# Side-chain edits in a minibinder against a PqqD family protein

The target is a PqqD family protein from unclassified Theionarchaea.

Target sequence: MYEKKPVKNKNTISRKIEDETLVLDLQTKQYHILNETAGKIWELSDGEHTVAEIAEEICKEFDASVDVVKEDVLHTLEGLSKVGVIVME

Starting binder sequence: PNPNAETYEPDGKPEEAAKAALNRPKFAKFFMYMGEDAGKMSKEQKEFLKAIVKILLKAVKKDKKVRKKLSPKEQKEAIKKYKEALKELSQ

Co-folded model of the target and the binder:
């Protein structure tokens, strides 16, 4: 799970506008609005970072346990995967 | 559910997507830049997005409720950006 490398679905386009990230799925025509934390996870979902590595980057901004952050990151990615905008590789 | 994200589904209808964008300024800005990604889109995807942007452009030019929410500078910029997006999506 934490060794997987999430990647944005090729059929999405996204843009950061102020503190949020808006994601359009061109296949389903659904829109997703990601808050600042989810937006950072989305940005790092480039196929080159594991879930664990993404959590480490997020931890640099928060004084929280890596294990708690890993679970929050994984939960966010699982939600994005369920709606089809993230592929877990 | 994911508390860090919300999903909006306009049911494939350009009119519903445009209505949502007019009610949420960040969505409206999102459509201003759609032309930058035109190279990644199919013809059908471009036609869908063009329909949305056309509605948004008409609203900024002619809809009194929409215009009242925007300064003259914001109106001018939105018109410029929507026209640019339409040009890119029409290629």

Nothing here is measured in a lab: the structures and the effect of each edit are computational predictions.

## Variant 1: P3A+F27L

Compared with the starting binder, P3A+F27L is expected to enhance affinity greatly. In the binder's N-terminal loop, P3 rests against target H75, whereas A3 sits against target T37, A38 and T76. Nearby, binder P1 reaches target F62, and the loop's hydrogen bonds rearrange around target N35. In helix 2, L27 keeps the phenylalanine's contacts with target L22 and Y31 but gives up I33.

Removing the proline ring may let the loop settle against the target's helices, although the contributions of the two edits cannot be separated. This variant becomes the parent sequence, the running best on which further edits are made and judged.

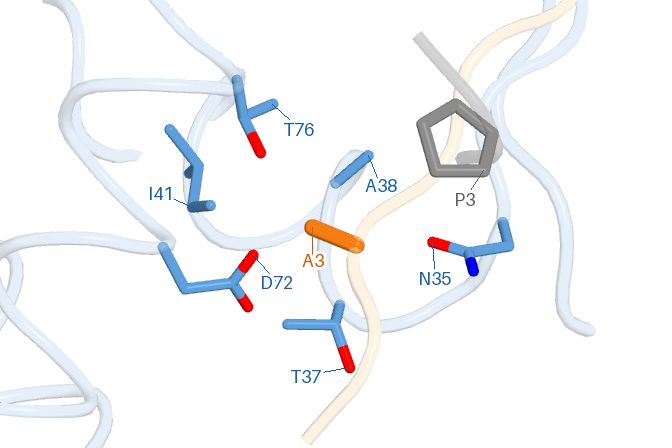
P3A near target T37, A38 and T76, with the old binder laid onto the new pose, the old side chain gray, the new one orange and target residues blue. Here and below, any dashes link polar atoms that lie close in one sampled model; some don't hold up in repeat predictions, and the text doesn't count them.

## Variant 2: Y8Q+E9M

Y8Q+E9M is expected to leave affinity about the same. Binder position 8, in strand 1, keeps its backbone hydrogen bond and packing with target Y31, though glutamine no longer reaches target I33. In the following loop, M9 still lies against target Q30 but lacks the glutamate's hydrogen bond. The backbone pairing probably matters more here than those side-chain details. The parent sequence stays as it is.

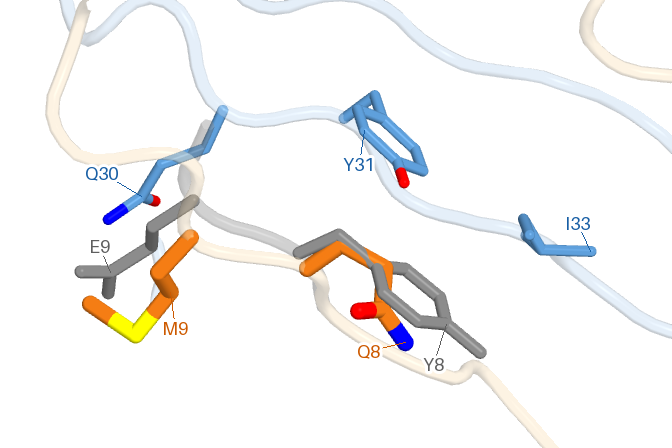
Y8Q+E9M beside target Q30, Y31 and I33.

## Variant 3: P1L+F30Q

With P1L+F30Q, the design is expected to be a much weaker binder. Binder F30, in helix 2, covers a strand surface formed by target S14, R15, L22 and L24. Q30 instead touches target I17 and L22 and hydrogen bonds to the backbone of E20 and L22. At the binder's N-terminus, L1 keeps target F62, loses V69 and adds T37, I58 and D72.

A plausible reading is that new polar bonds cannot replace an aromatic ring on a largely hydrophobic patch, but P1L may share the blame. Neither edit is kept.

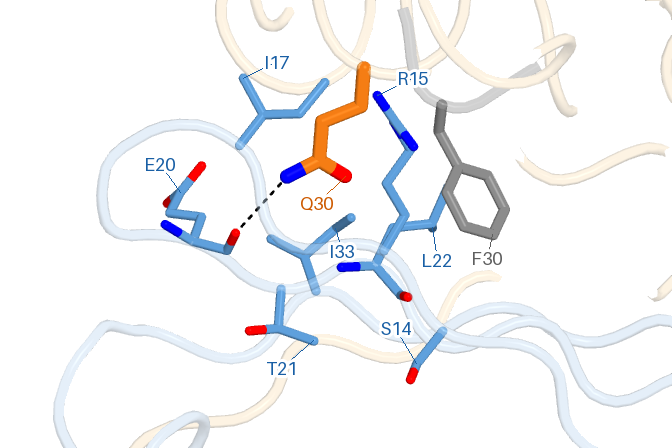
F30Q among target S14, R15, I17, E20 and L22.

## Variant 4: A17M

A17M is expected to enhance affinity. The alanine in binder helix 1 has no consistent contact with the target, while methionine reaches the ring of target Y31. Binder A20 also comes against that ring, and binder L49 meets target L26. This edit stands alone, so it earns the credit; a flexible, nonpolar side chain likely fills space that alanine leaves open. A17M joins the parent sequence.

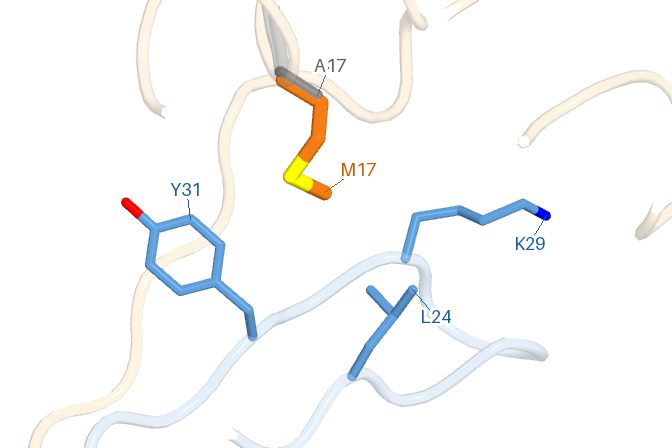
A17M with target L24, K29 and Y31.

## Variant 5: N4M

No real change in affinity is expected from N4M. Both asparagine and methionine at this binder loop position hydrogen bond to target N35 through their main chain, which presumably explains why the side chain can be exchanged. The edit is not carried forward.

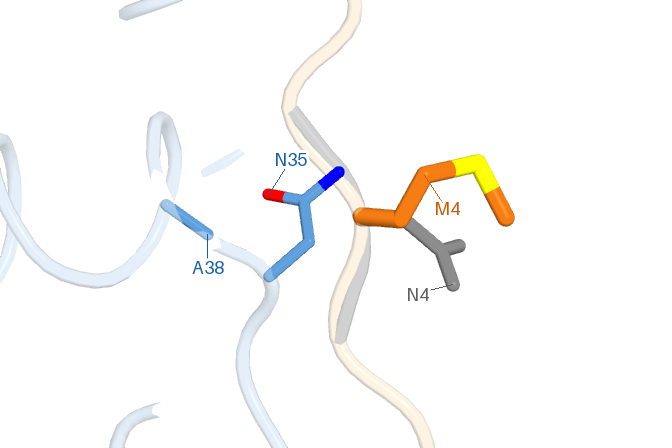
N4M next to target N35 and A38.

## Variant 6: M17Y+F30I

M17Y+F30I is expected to reduce affinity sharply. Binder Y17 keeps target Y31, adds L24 and K29, and hydrogen bonds to the backbone of K29 and Q30. Binder I30 retains target R15 and L22 and picks up I17, but loses I13, S14 and L24.

The shorter, branched isoleucine seems unable to span the surface that phenylalanine covers. The tyrosine could carry its own cost despite its extra contacts, and this pair cannot settle that. The parent sequence keeps M17 and F30.

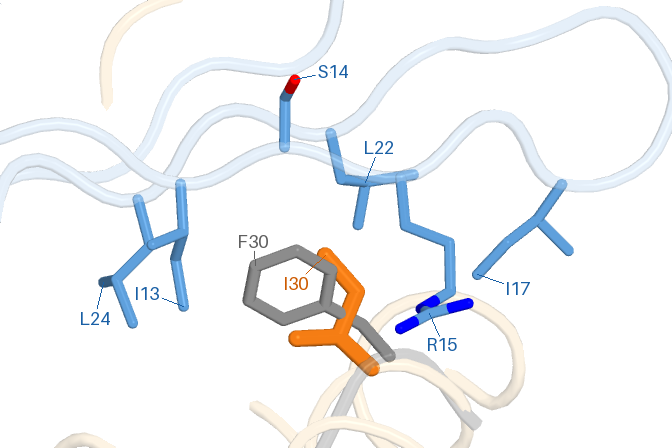
F30I with target I13, S14, R15, I17, L22 and L24.

## Variant 7: Y33L+F48W

The Y33L+F48W variant is expected to be a stronger binder. In binder helix 3, F48 touches only target K29, while the larger W48 also reaches L24. In helix 2, Y33 lies against target R15, and L33 trades that packing for a hydrogen bond from its own backbone to the same arginine.

The indole may extend the hydrophobic cover over target L24, which binder F30 also touches, though either edit could be responsible. Both enter the parent sequence.

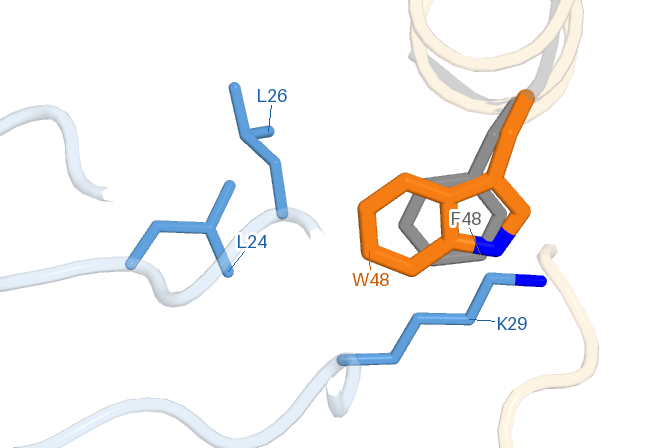
F48W beside target L24, L26 and K29.

## Variant 8: K26A+F30I

A much weaker binder is expected from K26A+F30I. Binder K26, in helix 2, forms salt bridges with the acidic run of target E18, D19 and E20. Alanine loses them all and touches only target I17. Meanwhile, binder I30 fails to reach target I13 and S14, and binder W48 loses target L24 as binder F31 gains it.

Removing the charge pairing is probably costly. However, F30I also appears in variant 6, which suffers a large drop with the lysine intact, so the cost of K26A itself is unknown. Both edits are dropped.

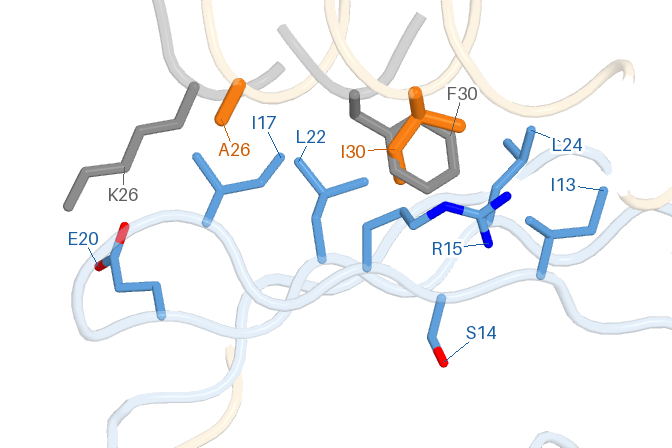
K26A+F30I near target I13, S14, R15, I17, E20, L22 and L24.

## Variant 9: A3L

A3L is expected to reduce affinity. Binder A3 fits against target T37, A38 and T76; leucine keeps T37 but exchanges the other two for D72. Binder A5 also loses target L34, and binder M34 loses target I13. The site appears to have room for a methyl group, with a bulkier side chain displacing the loop. Alanine stays in the parent sequence.

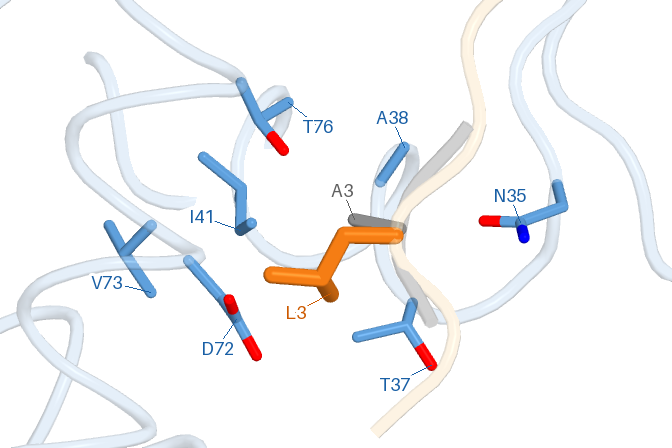
A3L among target T37, A38, D72 and T76.

## Variant 10: F30W

On its own, F30W is expected to reduce affinity greatly. Tryptophan touches everything phenylalanine does (target I13, S14, R15, L22 and L24) and adds V23, so its own contacts do not explain the result. Further along helix 2, binder L33 swaps its backbone hydrogen bond to target R15 for packing, and binder M34 loses target I13.

The larger ring may wedge the helix out of position. Whatever the cause, being aromatic and hydrophobic is not enough at this position, and the edit is discarded.

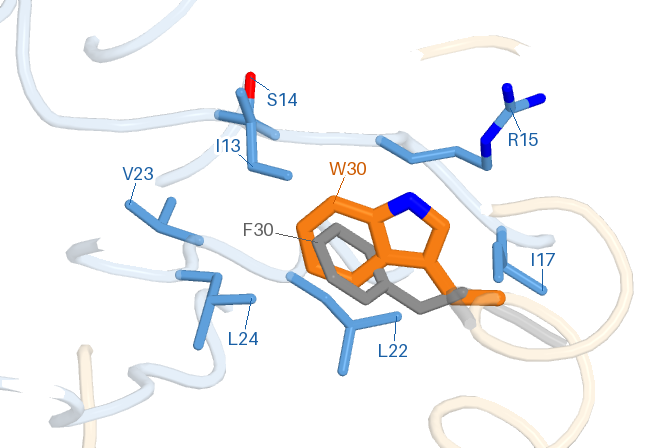
F30W with target I13, S14, R15, L22, V23 and L24.

## Variant 11: T7W+R24Y

The design carrying T7W+R24Y is expected to be a weaker binder. In strand 1, binder T7 sits against target Q30 and H32 and hydrogen bonds to the histidine, whereas W7 only grazes Y31 and H32. Binder R24, in the loop before helix 2, hydrogen bonds to target Y31 and lies along Y31 and I33. Y24 keeps target I33 but leaves Y31 for a hydrogen bond to E20.

Each edit removes a combination of packing and hydrogen bonding on the same target strand, so either could account for the loss. The parent sequence is unchanged.

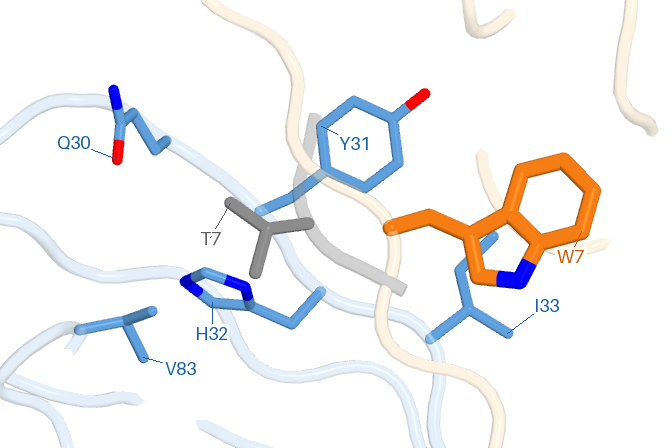
T7W near target Q30, Y31, H32 and I33.

## Variant 12: R24W+D37Y

R24W+D37Y is expected to reduce affinity. Binder W24 retains target I33 and loses Y31, much as tyrosine does. In helix 2, binder Y37 still touches target I13, but the aspartate's salt bridge to R15 gives way to a hydrogen bond with the S14 backbone.

Both aromatic replacements of binder R24 fare poorly, which suggests that its hold on target Y31 is useful. Neither is tested alone, however, and the missing salt bridge may matter here too. Neither edit is retained.

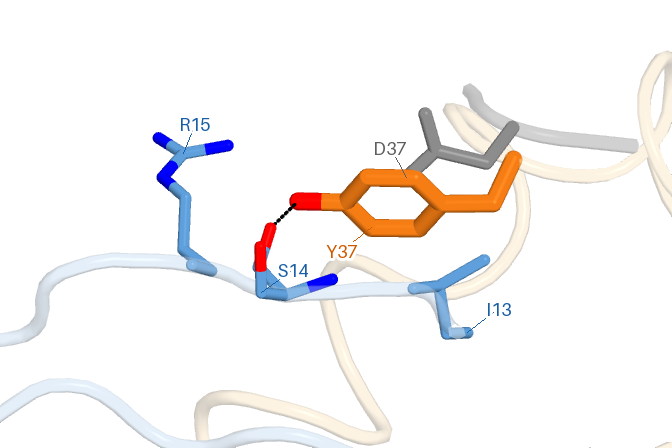
D37Y beside target I13, S14 and R15.

## Variant 13: E6Q+K40R

Affinity is expected to hold roughly steady with E6Q+K40R. In strand 1, binder Q6 preserves the backbone pairing with target I33. In helix 2, binder R40 keeps the lysine's hydrogen bond to the backbone of target T12 and adds one to that of K10. These conservative edits leave the existing bonds in place, and the added one may gain little in competition with water. The parent sequence remains the same.

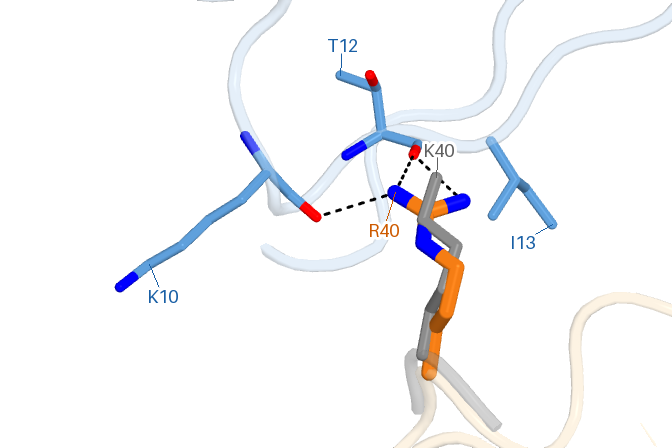
K40R with target K10, T12 and I13.

## Variant 14: P1F+M34V

P1F+M34V is expected to bind about as well as the parent sequence. Binder F1 keeps the proline's contacts with target F62, V69 and D72 and extends to T37, I58 and V73. In helix 2, the shorter V34 only brushes target I13, which methionine reaches comfortably. A gain and a loss may cancel, or both changes may be unimportant. The pair is not adopted.

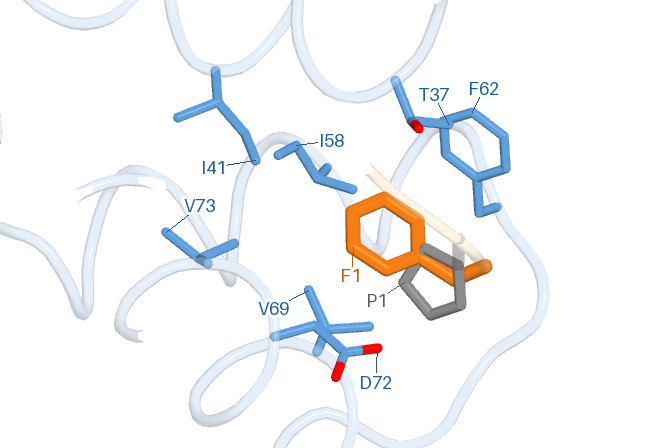
P1F among target T37, I58, F62, V69, D72 and V73.

## Variant 15: A5L+E36D

A5L+E36D is expected to make little difference to affinity. In strand 1, binder L5 keeps target L34 and also reaches L80. In helix 2, shortening binder E36 to aspartate breaks its salt bridge with target R15 and leaves only a marginal contact. The added packing may offset that loss, or the neighboring binder D37 may be partner enough for the arginine. These edits are left out.

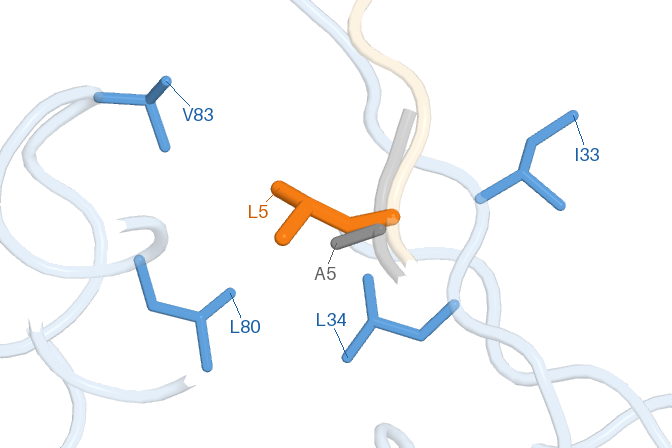
A5L near target I33, L34, L80 and V83.

## Variant 16: F31M+L49I

With F31M+L49I, expected affinity is essentially unchanged. Binder F31, in helix 2, only skims target L24, and M31 makes no lasting target contact. In helix 3, leucine and isoleucine at position 49 both sit at the fringe of target L24 and L26. Binder R24 loses its packing against target Y31, with no evident net penalty. The edited positions look peripheral enough to tolerate similar hydrophobic residues, and the parent sequence stands.

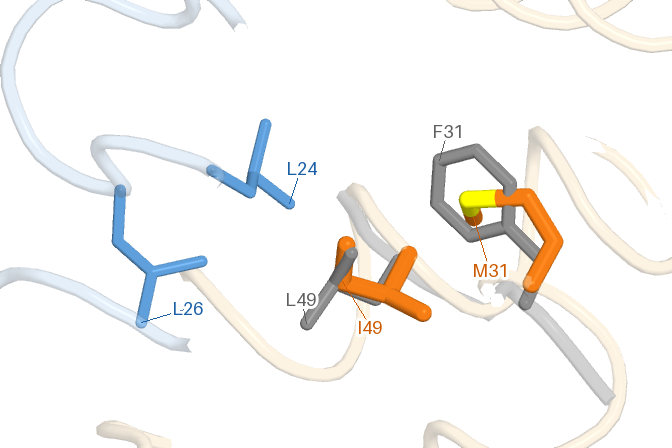
F31M+L49I beside target L24 and L26.

## The best design and what this target wants

The best design is variant 7, which carries P3A+A17M+F27L+Y33L+F48W relative to the start. It is expected to be a much stronger binder than the starting design, and its interface is predicted with confidence.

Final sequence: PNANAETYEPDGKPEEMAKAALNRPKLAKFFMLMGEDAGKMSKEQKEWLKAIVKILLKAVKKDKKVRKKLSPKEQKEAIKKYKEALKELSQ

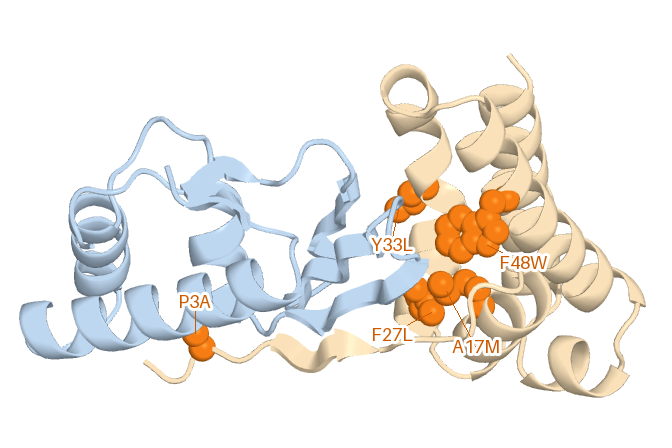
The whole final complex, with the target pale blue, the binder pale orange and the side chains that differ from the start as orange spheres.

The predictions favor a binder that pairs its backbone with target Y31, I33 and N35, through binder positions 8, 6 and 4, and covers the adjoining strand surface with well-fitted hydrophobic side chains. The clearest preferences come from single edits: phenylalanine at binder position 30 over target I13 to R15, L22 and L24; methionine at 17 against target Y31; and a small alanine at 3 beside target T37, A38 and T76. Binder L27, L33 and W48 are favored too, though only as members of paired edits.

Around that core, the predictions support keeping binder K26 by the target's acidic E18 to E20, D37 by target R15, and T7 and R24 as hydrogen-bond partners for target H32 and Y31. This evidence also comes from pairs, so it is less certain. The backbone-pairing positions and the peripheral positions 31 and 49 tolerate the replacements tried.

The models disfavor a polar, branched or larger residue at binder position 30, extra bulk at position 3, and trading the polar partners at 7, 24 and 37 for large aromatics. Extra contacts alone do not reliably raise predicted affinity; the side chain also needs a size and shape that suit its site.